# A minibinder for ribosome-binding factor A

Our target was ribosome-binding factor A.

Target sequence: MKKSANRATRMADQIQKDIMAILRAKVKDPRISWVTVNDVEVTNDYSLAKIYYSVLQTEQRDGIAKALESAKGFIRSELSKGLTTYTVPQLKFIFDESLERGSHILSLISKVADEYGEESETENKDVDEKNSQ

Starting minibinder: SEEEKDYKKIAAIFRNYLEIILDYMRRLPDSDPEKKEKHRRMGIDLAELYKELARENGYEPDEDILKLYERFMQ

Predicted starting complex, target first:
């Protein structure tokens, strides 16, 4: 009943804590370091972990999705080190676009970050001049 | 309750990004002060966006985010 979901919840919580550390410290792809994991769900049979993520720059979504898929095996291997269970779930990365209130907030975050984008960001200096006055 | 759950997620998202930015700044060499300052300002702007969102919605700002903000202000 709710107790079996509690074990899945504990595994999901552990995966969520561990996966952020792995993304920040272990994966070298700079696109992935700008990803945050918002939620993790583990299926009742513990075979699948659905990892809901958001990205700082939404236009990079497809590239980041590919980078996560490419790193999936490494990420799963690192996660297995922190799990006390003998079963390590398969990973499914899901872009978190179902958060209605979150989509507006994520857009505001992206607008702020885009002002500081890559060093090669050449959008336009006119934006900076308009703000300065 | 749904709004409260959403605000906990929003705080976590901001906290995660601020920590990522701060870690990145810490690893940048002192010989690249423009890049450090650029990321410092990004952290400040994001923390201030969070504080404004919390204020507008009547939520107490997350204490960890306020500590991160102060670190960017240094």
């Amino acid at each position: 009943m709710k107790k079996s979901a509690n074990r899945a919840t504990r595994m999901a919580d552990q995966i969520q804590k561990d996966i952020m550390a792995i993304l920040r410290a272990k994966v070298k792809d700079p696109r992935i370091s700008w990803v945050t994991v918002n939620d993790v769900e583990v299926t009742n049979d513990y075979s699948l972990a659905k990892i809901y993520y958001s990205v700082l720059q939404t236009e990079q979504r497809d590239g980041i999705a590919k980078a996560l898929e490419s790193a999936k095996g490494f990420i799963r291997s690192e996660l297995s080190k922190g799990l006390t269970t003998y079963t390590v779930p398969q990973l499914k990365f899901i872009f978190d676009e179902s958060l209605e209130r979150g989509s507006h907030i994520l857009s505001l975050i992206s607008k702020v970050a885009d002002e500081y984008g890559e060093e090669s960001e050449t959008e336009n200096k006119d934006v900076d001049e308009k703000n300065s006055q | 309750s749904e709004e409260e759950k959403d605000y906990k997620k929003i705080a976590a998202i901001f906290r995660n990004y601020l920590e990522i930015i701060l870690d990145y700044m810490r690893r940048l060499p002192d010989s690249d002060p423009e890049k450090k300052e650029k990321h410092r300002r990004m952290g400040i702007d994001l923390a201030e966006l969070y504080k404004e969102l919390a204020r507008e919605n009547g939520y107490e700002p997350d204490e960890d985010i306020l500590k991160l903000y102060e670190r960017f202000m240094q």

None of these binders was made or tested; every structure and binding effect was computed.

## Along the binder's first two helices

We began with I13M, in binder helix 1, which on this prediction would make binding no different. Methionine offered a longer, more flexible hydrophobic side chain, but neither this variant nor the starting design could be placed reliably on the target. The start remained the parent sequence, the best design so far and the one we built on.

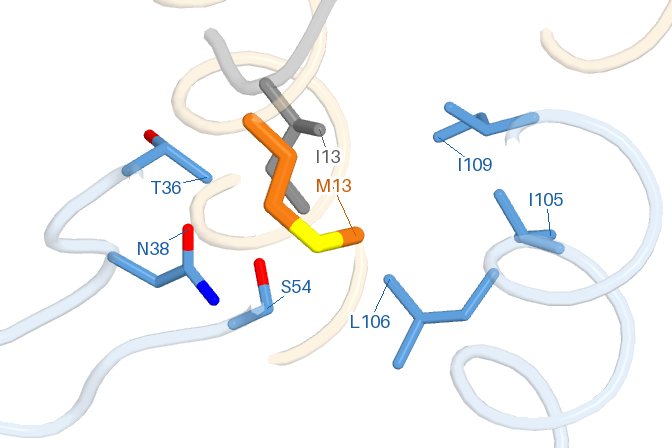
I13M, with the old side chain in gray, the new one in orange, and target residues including Thr36, Ser54 and Ile109 in blue. In every panel, a dashed line is a polar contact in that particular model; some don't hold up in repeat predictions, and the text doesn't count them.

The R41M change, in helix 2, was neutral for predicted binding. Removing the positive charge left the binder's position just as uncertain, and the parent sequence stood.

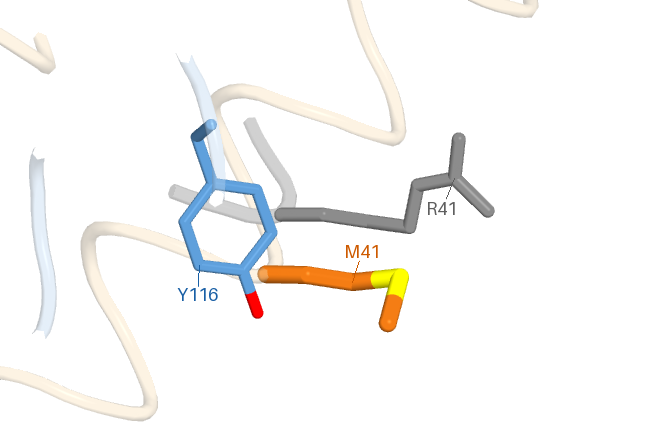
R41M beside target Tyr116.

Predicted binding strength for D6S+E19P seemed lower than for the parent sequence. There were no trustworthy contacts to consult. Proline may have disturbed helix 1, since it lacks a backbone hydrogen-bond donor, but its effect could not be separated from the serine's.

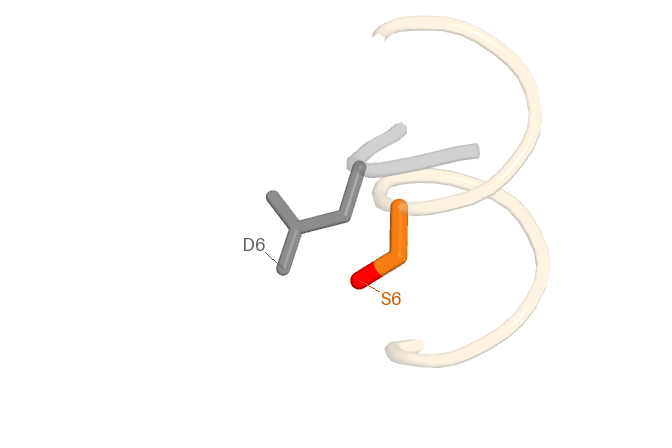
D6S, with the old binder overlaid on the new pose and no target residue near enough to draw.

Computed affinity following M42L turned out essentially unchanged. One hydrophobic residue replaced another in helix 2, the binding mode stayed unresolved, and we kept Met42.

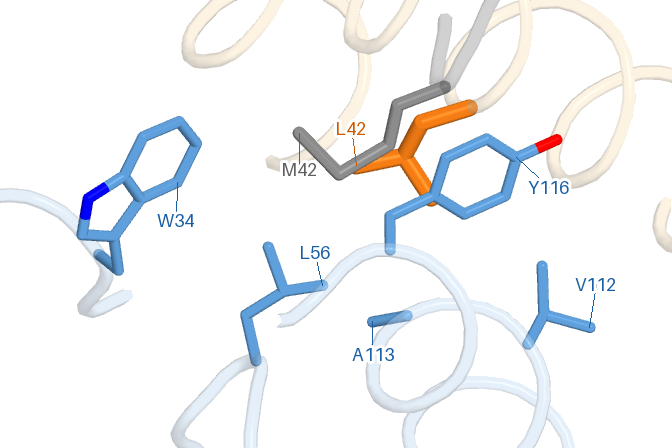
M42L among target residues including Trp34, Ala113 and Tyr116.

At the same position, M42K performed worse than the parent sequence in the prediction. Since leucine had been tolerated, the site perhaps preferred a nonpolar side chain to a charge, though we had no reliable complex to show why.

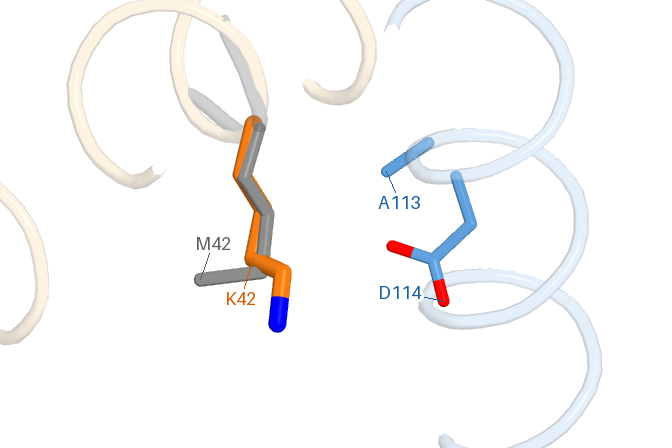
M42K near target Ala113 and Asp114, with the old binder overlaid on the new pose.

## The ends of helix 1

Taken as a pair, D6L+Y24K appeared to favor binding in the model. For the first time, the binder took up a well-defined position. Its Leu6 rested against target Leu99, Arg101 and Gly102, while its Lys24 only grazed target Trp34.

Leucine plausibly suited that patch better than aspartate, whose charge is costly to shield from water. Removing the bulky tyrosine could also have mattered, so the credit belonged to the pair. This variant became the parent sequence.

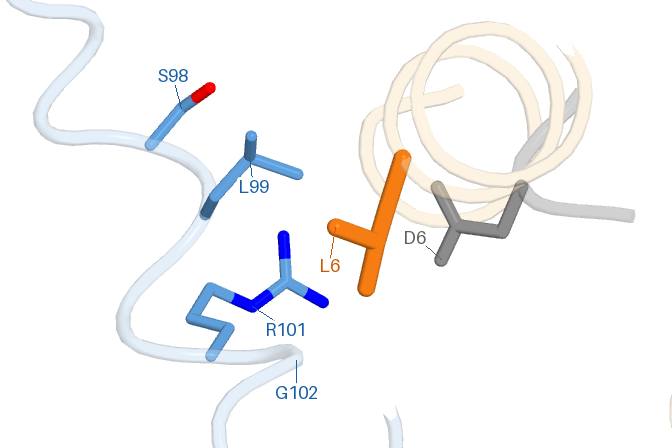
D6L with target Ser98, Leu99, Arg101 and Gly102.

## The face of helix 1 and neighboring helix 2

Next came Y17R+H39Y, which was predicted to make binding weaker. Binder Tyr17 had lain against target Trp34, Leu56 and Ile109, whereas binder His39, in helix 2, had made no lasting contact. With both mutated, the placement became uncertain. A charged arginine in that hydrophobic cluster was a likely cause, though not an isolated one.

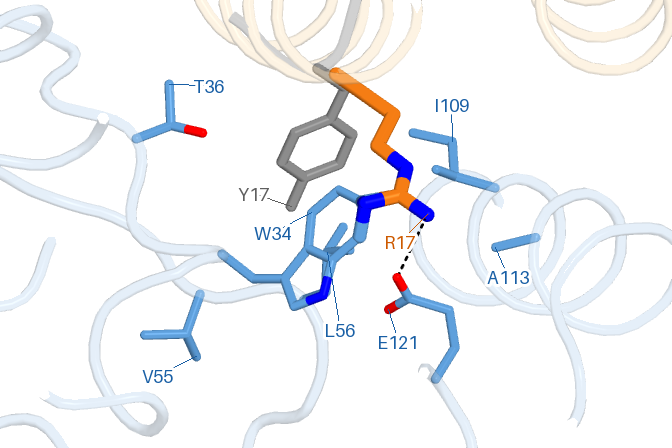
Y17R with target residues including Trp34, Leu56 and Ile109.

The N16R+M42V change hurt predicted binding severely. Binder Asn16 had touched target Met20 and hydrogen-bonded to Thr36 and the Val35 backbone, and binder Met42 had leaned on target Ala113 and Tyr116. The variant no longer docked convincingly. Arginine may have been too long for those close polar contacts, and valine too short or too poor a helix former.

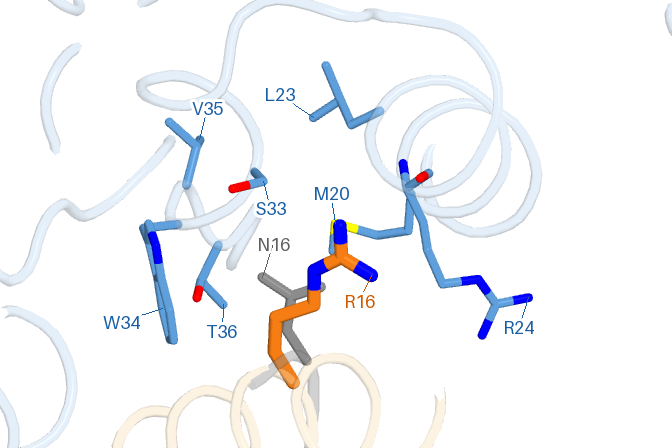
N16R with target residues including Met20, Arg24, Val35 and Thr36.

Modelled binding strength for Y7M seemed level with the parent sequence. Neither side chain at this helix 1 position engaged the target steadily, which probably explained the tolerance. Binder Asn16 gained a hydrogen bond to target Arg24, but the mutation was not carried forward.

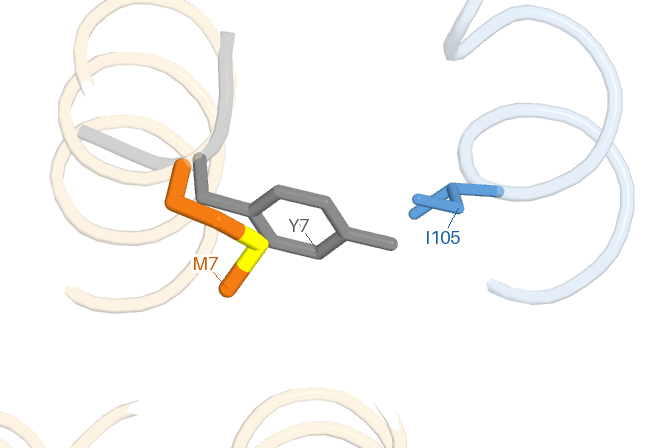
Y7M with target Ile105.

Predicted affinity after E3R+I10W came out about the same. Binder position 3 had no persistent contact either way, and Trp10 met target Ile105 as isoleucine had. Elsewhere, binder Tyr17 and Lys24 gained packing against target Thr36 and Trp34, respectively. However, binder Ile13 lost touch with target Thr36, and binder Asn16 lost its hydrogen bonds to Val35 and Thr36 of the target. Gains and losses may have cancelled, and we kept the parent sequence.

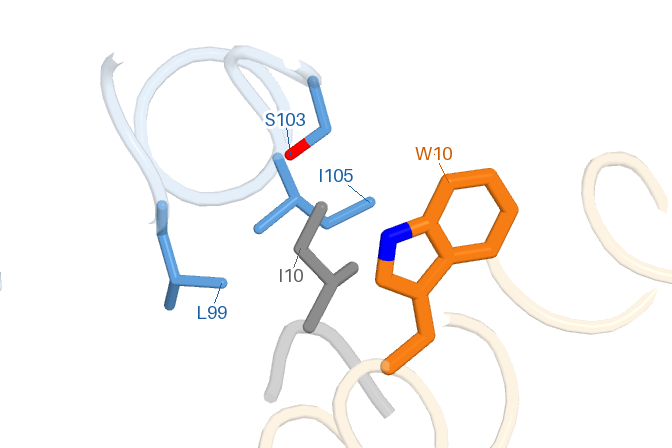
I10W with target Leu99, Ser103 and Ile105.

Against the target, E19D performed on par with the parent sequence in the model. Binder Glu19 had rested against target Arg24; the shorter aspartate did so too and added a salt bridge. Such ion pairs often yield little when water competes for them, which may have applied here. Glu19 stayed.

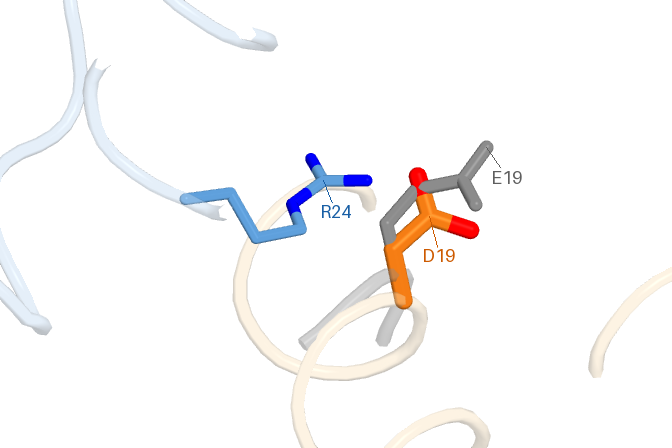
E19D beside target Arg24.

Taken together, Y17F+D45Y appeared to disfavor binding in the prediction. Binder Tyr17 had sat against target Trp34, Leu56 and Ile109. Binder Asp45, in helix 2, had touched and hydrogen-bonded to target Tyr116, despite the like charge of target Glu115 nearby. Removing that repulsion might have helped, yet the variant had no dependable placement. The missing hydroxyl at 17, the lost bond at 45 or the added bulk there could each have contributed.

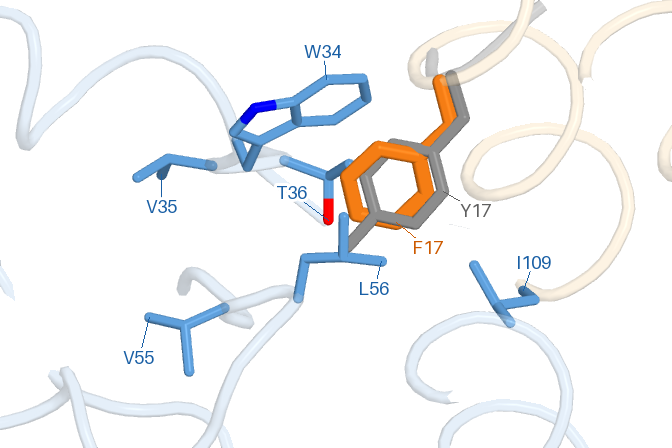
Y17F with target residues including Trp34, Val55, Leu56 and Ile109.

## Around target Thr36, Trp34 and Ile105

I13L+I21L, the prediction said, would make binding far stronger. In helix 1, Ile13 had contacted target Thr36 and Leu99, and Leu13 kept only Thr36. Binder Leu21 settled against target Trp34, which Ile21 had merely brushed. Binder Lys24 also closed onto that ring, and binder Tyr17 gained hydrogen bonds to the target backbone at Val55 and Leu56, although binder Leu46 lost contact with target Ile109.

Why would swapping isomers matter so much? Leucine branches farther from the backbone and favors helices more than isoleucine does, so the pair may have let the whole helix seat more closely. Neither mutation was tried alone, and both entered the parent sequence.

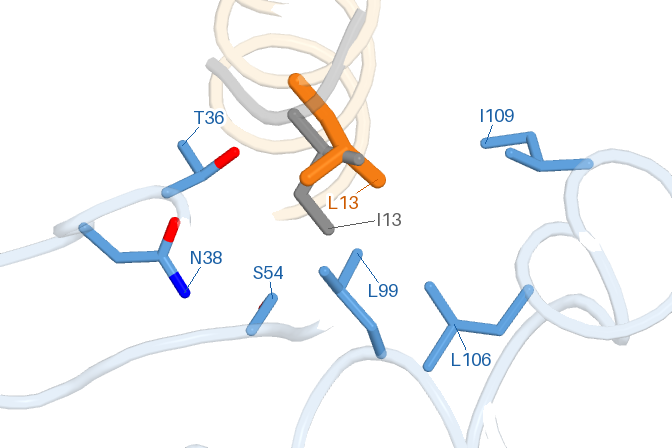
I13L with target residues including Thr36, Ser54 and Leu99.

The L53Y change, in helix 2, helped predicted binding greatly. Tyrosine lay against target Ile105, just as leucine had, and the new contacts appeared elsewhere: binder Ile10 reached target Leu106, binder Leu13 reached target Ser54, and binder Leu46 regained target Ile109. The larger ring may have adjusted how both helices sat on the target. We carried Tyr53 forward.

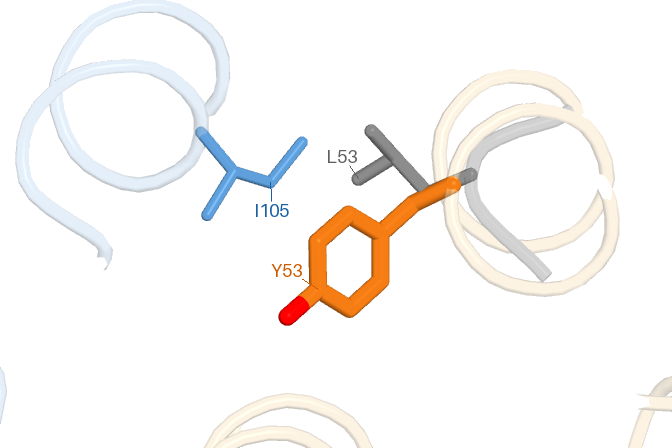
L53Y beside target Ile105.

## The target loops at Asp96 and Val55

Predicted binding strength for K9R+L21I seemed far lower than for the parent sequence. Binder Lys9, in helix 1, had made a salt bridge to target Asp96, a hydrogen bond to Ser98 and a packing contact with Leu99. Arginine kept the polar links and added packing against target Asn38 and a salt bridge to Asp39, but left Leu99. Binder Ile21 still met target Trp34, while binder Leu13 lost target Ser54.

An extra salt bridge was thus no guarantee of improvement. The lost packing or the return to isoleucine may have outweighed it, but the contacts did not settle which.

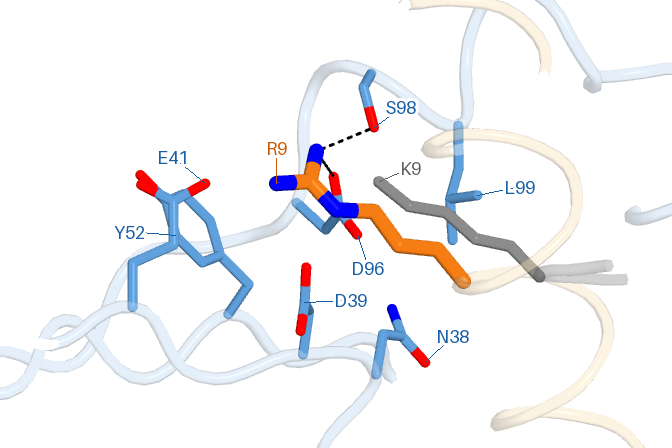
K9R with target residues including Asn38, Asp39, Asp96, Ser98 and Leu99.

Computed affinity following Y17M+R41I turned out much lower. Binder Met17 still touched target Trp34, Leu56 and Ile109, but could not supply tyrosine's hydrogen bond to the Val55 backbone. Binder Ile41 met target Tyr116, as arginine had. Binder Leu13 and Leu46 also slipped from target Ser54 and Ile109, respectively. This suggested that hydrophobic contact alone was not enough at 17, although Ile41 may have shared the blame.

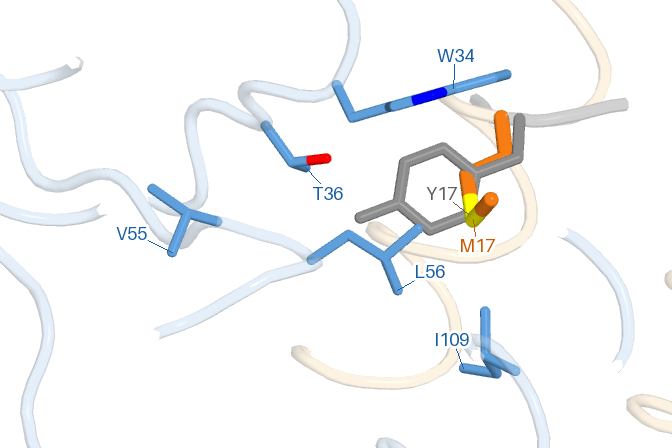
Y17M with target Trp34, Thr36, Val55, Leu56 and Ile109.

In the model, Y17F+L49A performed far worse than the parent sequence. Binder Phe17 contacted target Trp34, Thr36, Val55 and Leu56, but lost Ile109 and the backbone hydrogen bond. In helix 2, Leu49 had covered target Ile105, Leu108 and Ile109, whereas alanine held no stable contact.

Binder Leu13 picked up target Ile109 and binder Lys24 hydrogen-bonded to target Ser33, but binder Leu6 came away from target Leu99, Arg101 and Gly102. Losing a polar anchor and a hydrophobic support together probably shifted the binder, with neither loss isolated.

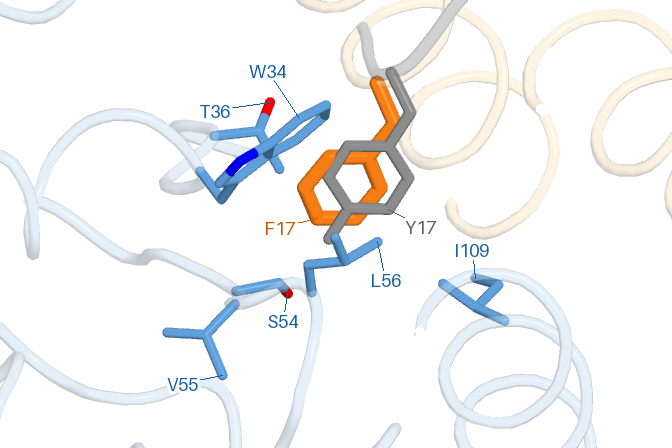
Y17F with target residues including Trp34, Thr36, Val55 and Leu56.

## The whole interface

The best design overall was D6L+I13L+I21L+Y24K+L53Y. It had a confidently modelled interface and was predicted to bind far better than the start.

Final sequence: SEEEKLYKKIAALFRNYLEILLDKMRRLPDSDPEKKEKHRRMGIDLAELYKEYARENGYEPDEDILKLYERFMQ

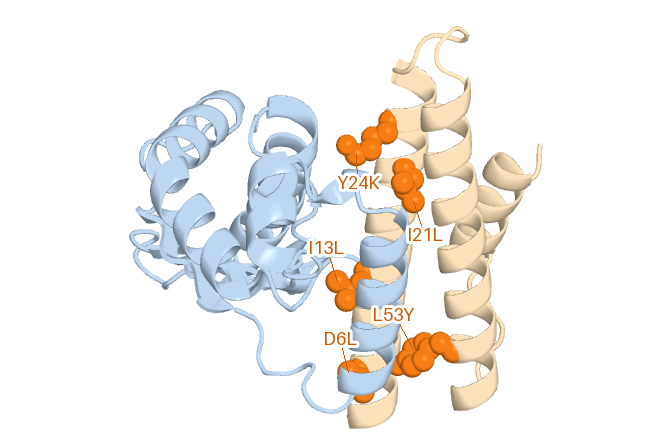
The final complex, with the target in pale blue, the binder in pale orange and the side chains that differ from the start as orange spheres.

So what did this target want? Along binder helix 1, the predictions favored leucine at 6 against target Leu99, at 13 against target Thr36 and Ser54, and at 21 against target Trp34, with binder Lys24 alongside. They favored tyrosine at 17, which combined hydrophobic packing with a hydrogen bond to the target backbone. Every variant replacing it fared worse, though each carried a second mutation. Polar contacts came from binder Lys9 with target Asp96 and Ser98, binder Asn16 with target Arg24 and Thr36, and binder Glu19, which in the final model formed a salt bridge with target Arg24.

Along binder helix 2, the predictions favored substantial hydrophobic side chains at 42, 46 and 49, and tyrosine at 53, the only improvement traced to a single mutation. With binder Ile10 and Phe14, these covered the target helix from Ile105 to Tyr116, where binder Lys38, Arg41 and Asp45 gathered around the target's tyrosine.

The predictions disfavored lysine at binder position 42 in the starting design. With the caution due to paired mutations, they also argued against proline within helix 1, arginine at 9 or 16, a return to isoleucine at 21, tyrosine at 45, and smaller side chains such as valine at 42 or alanine at 49.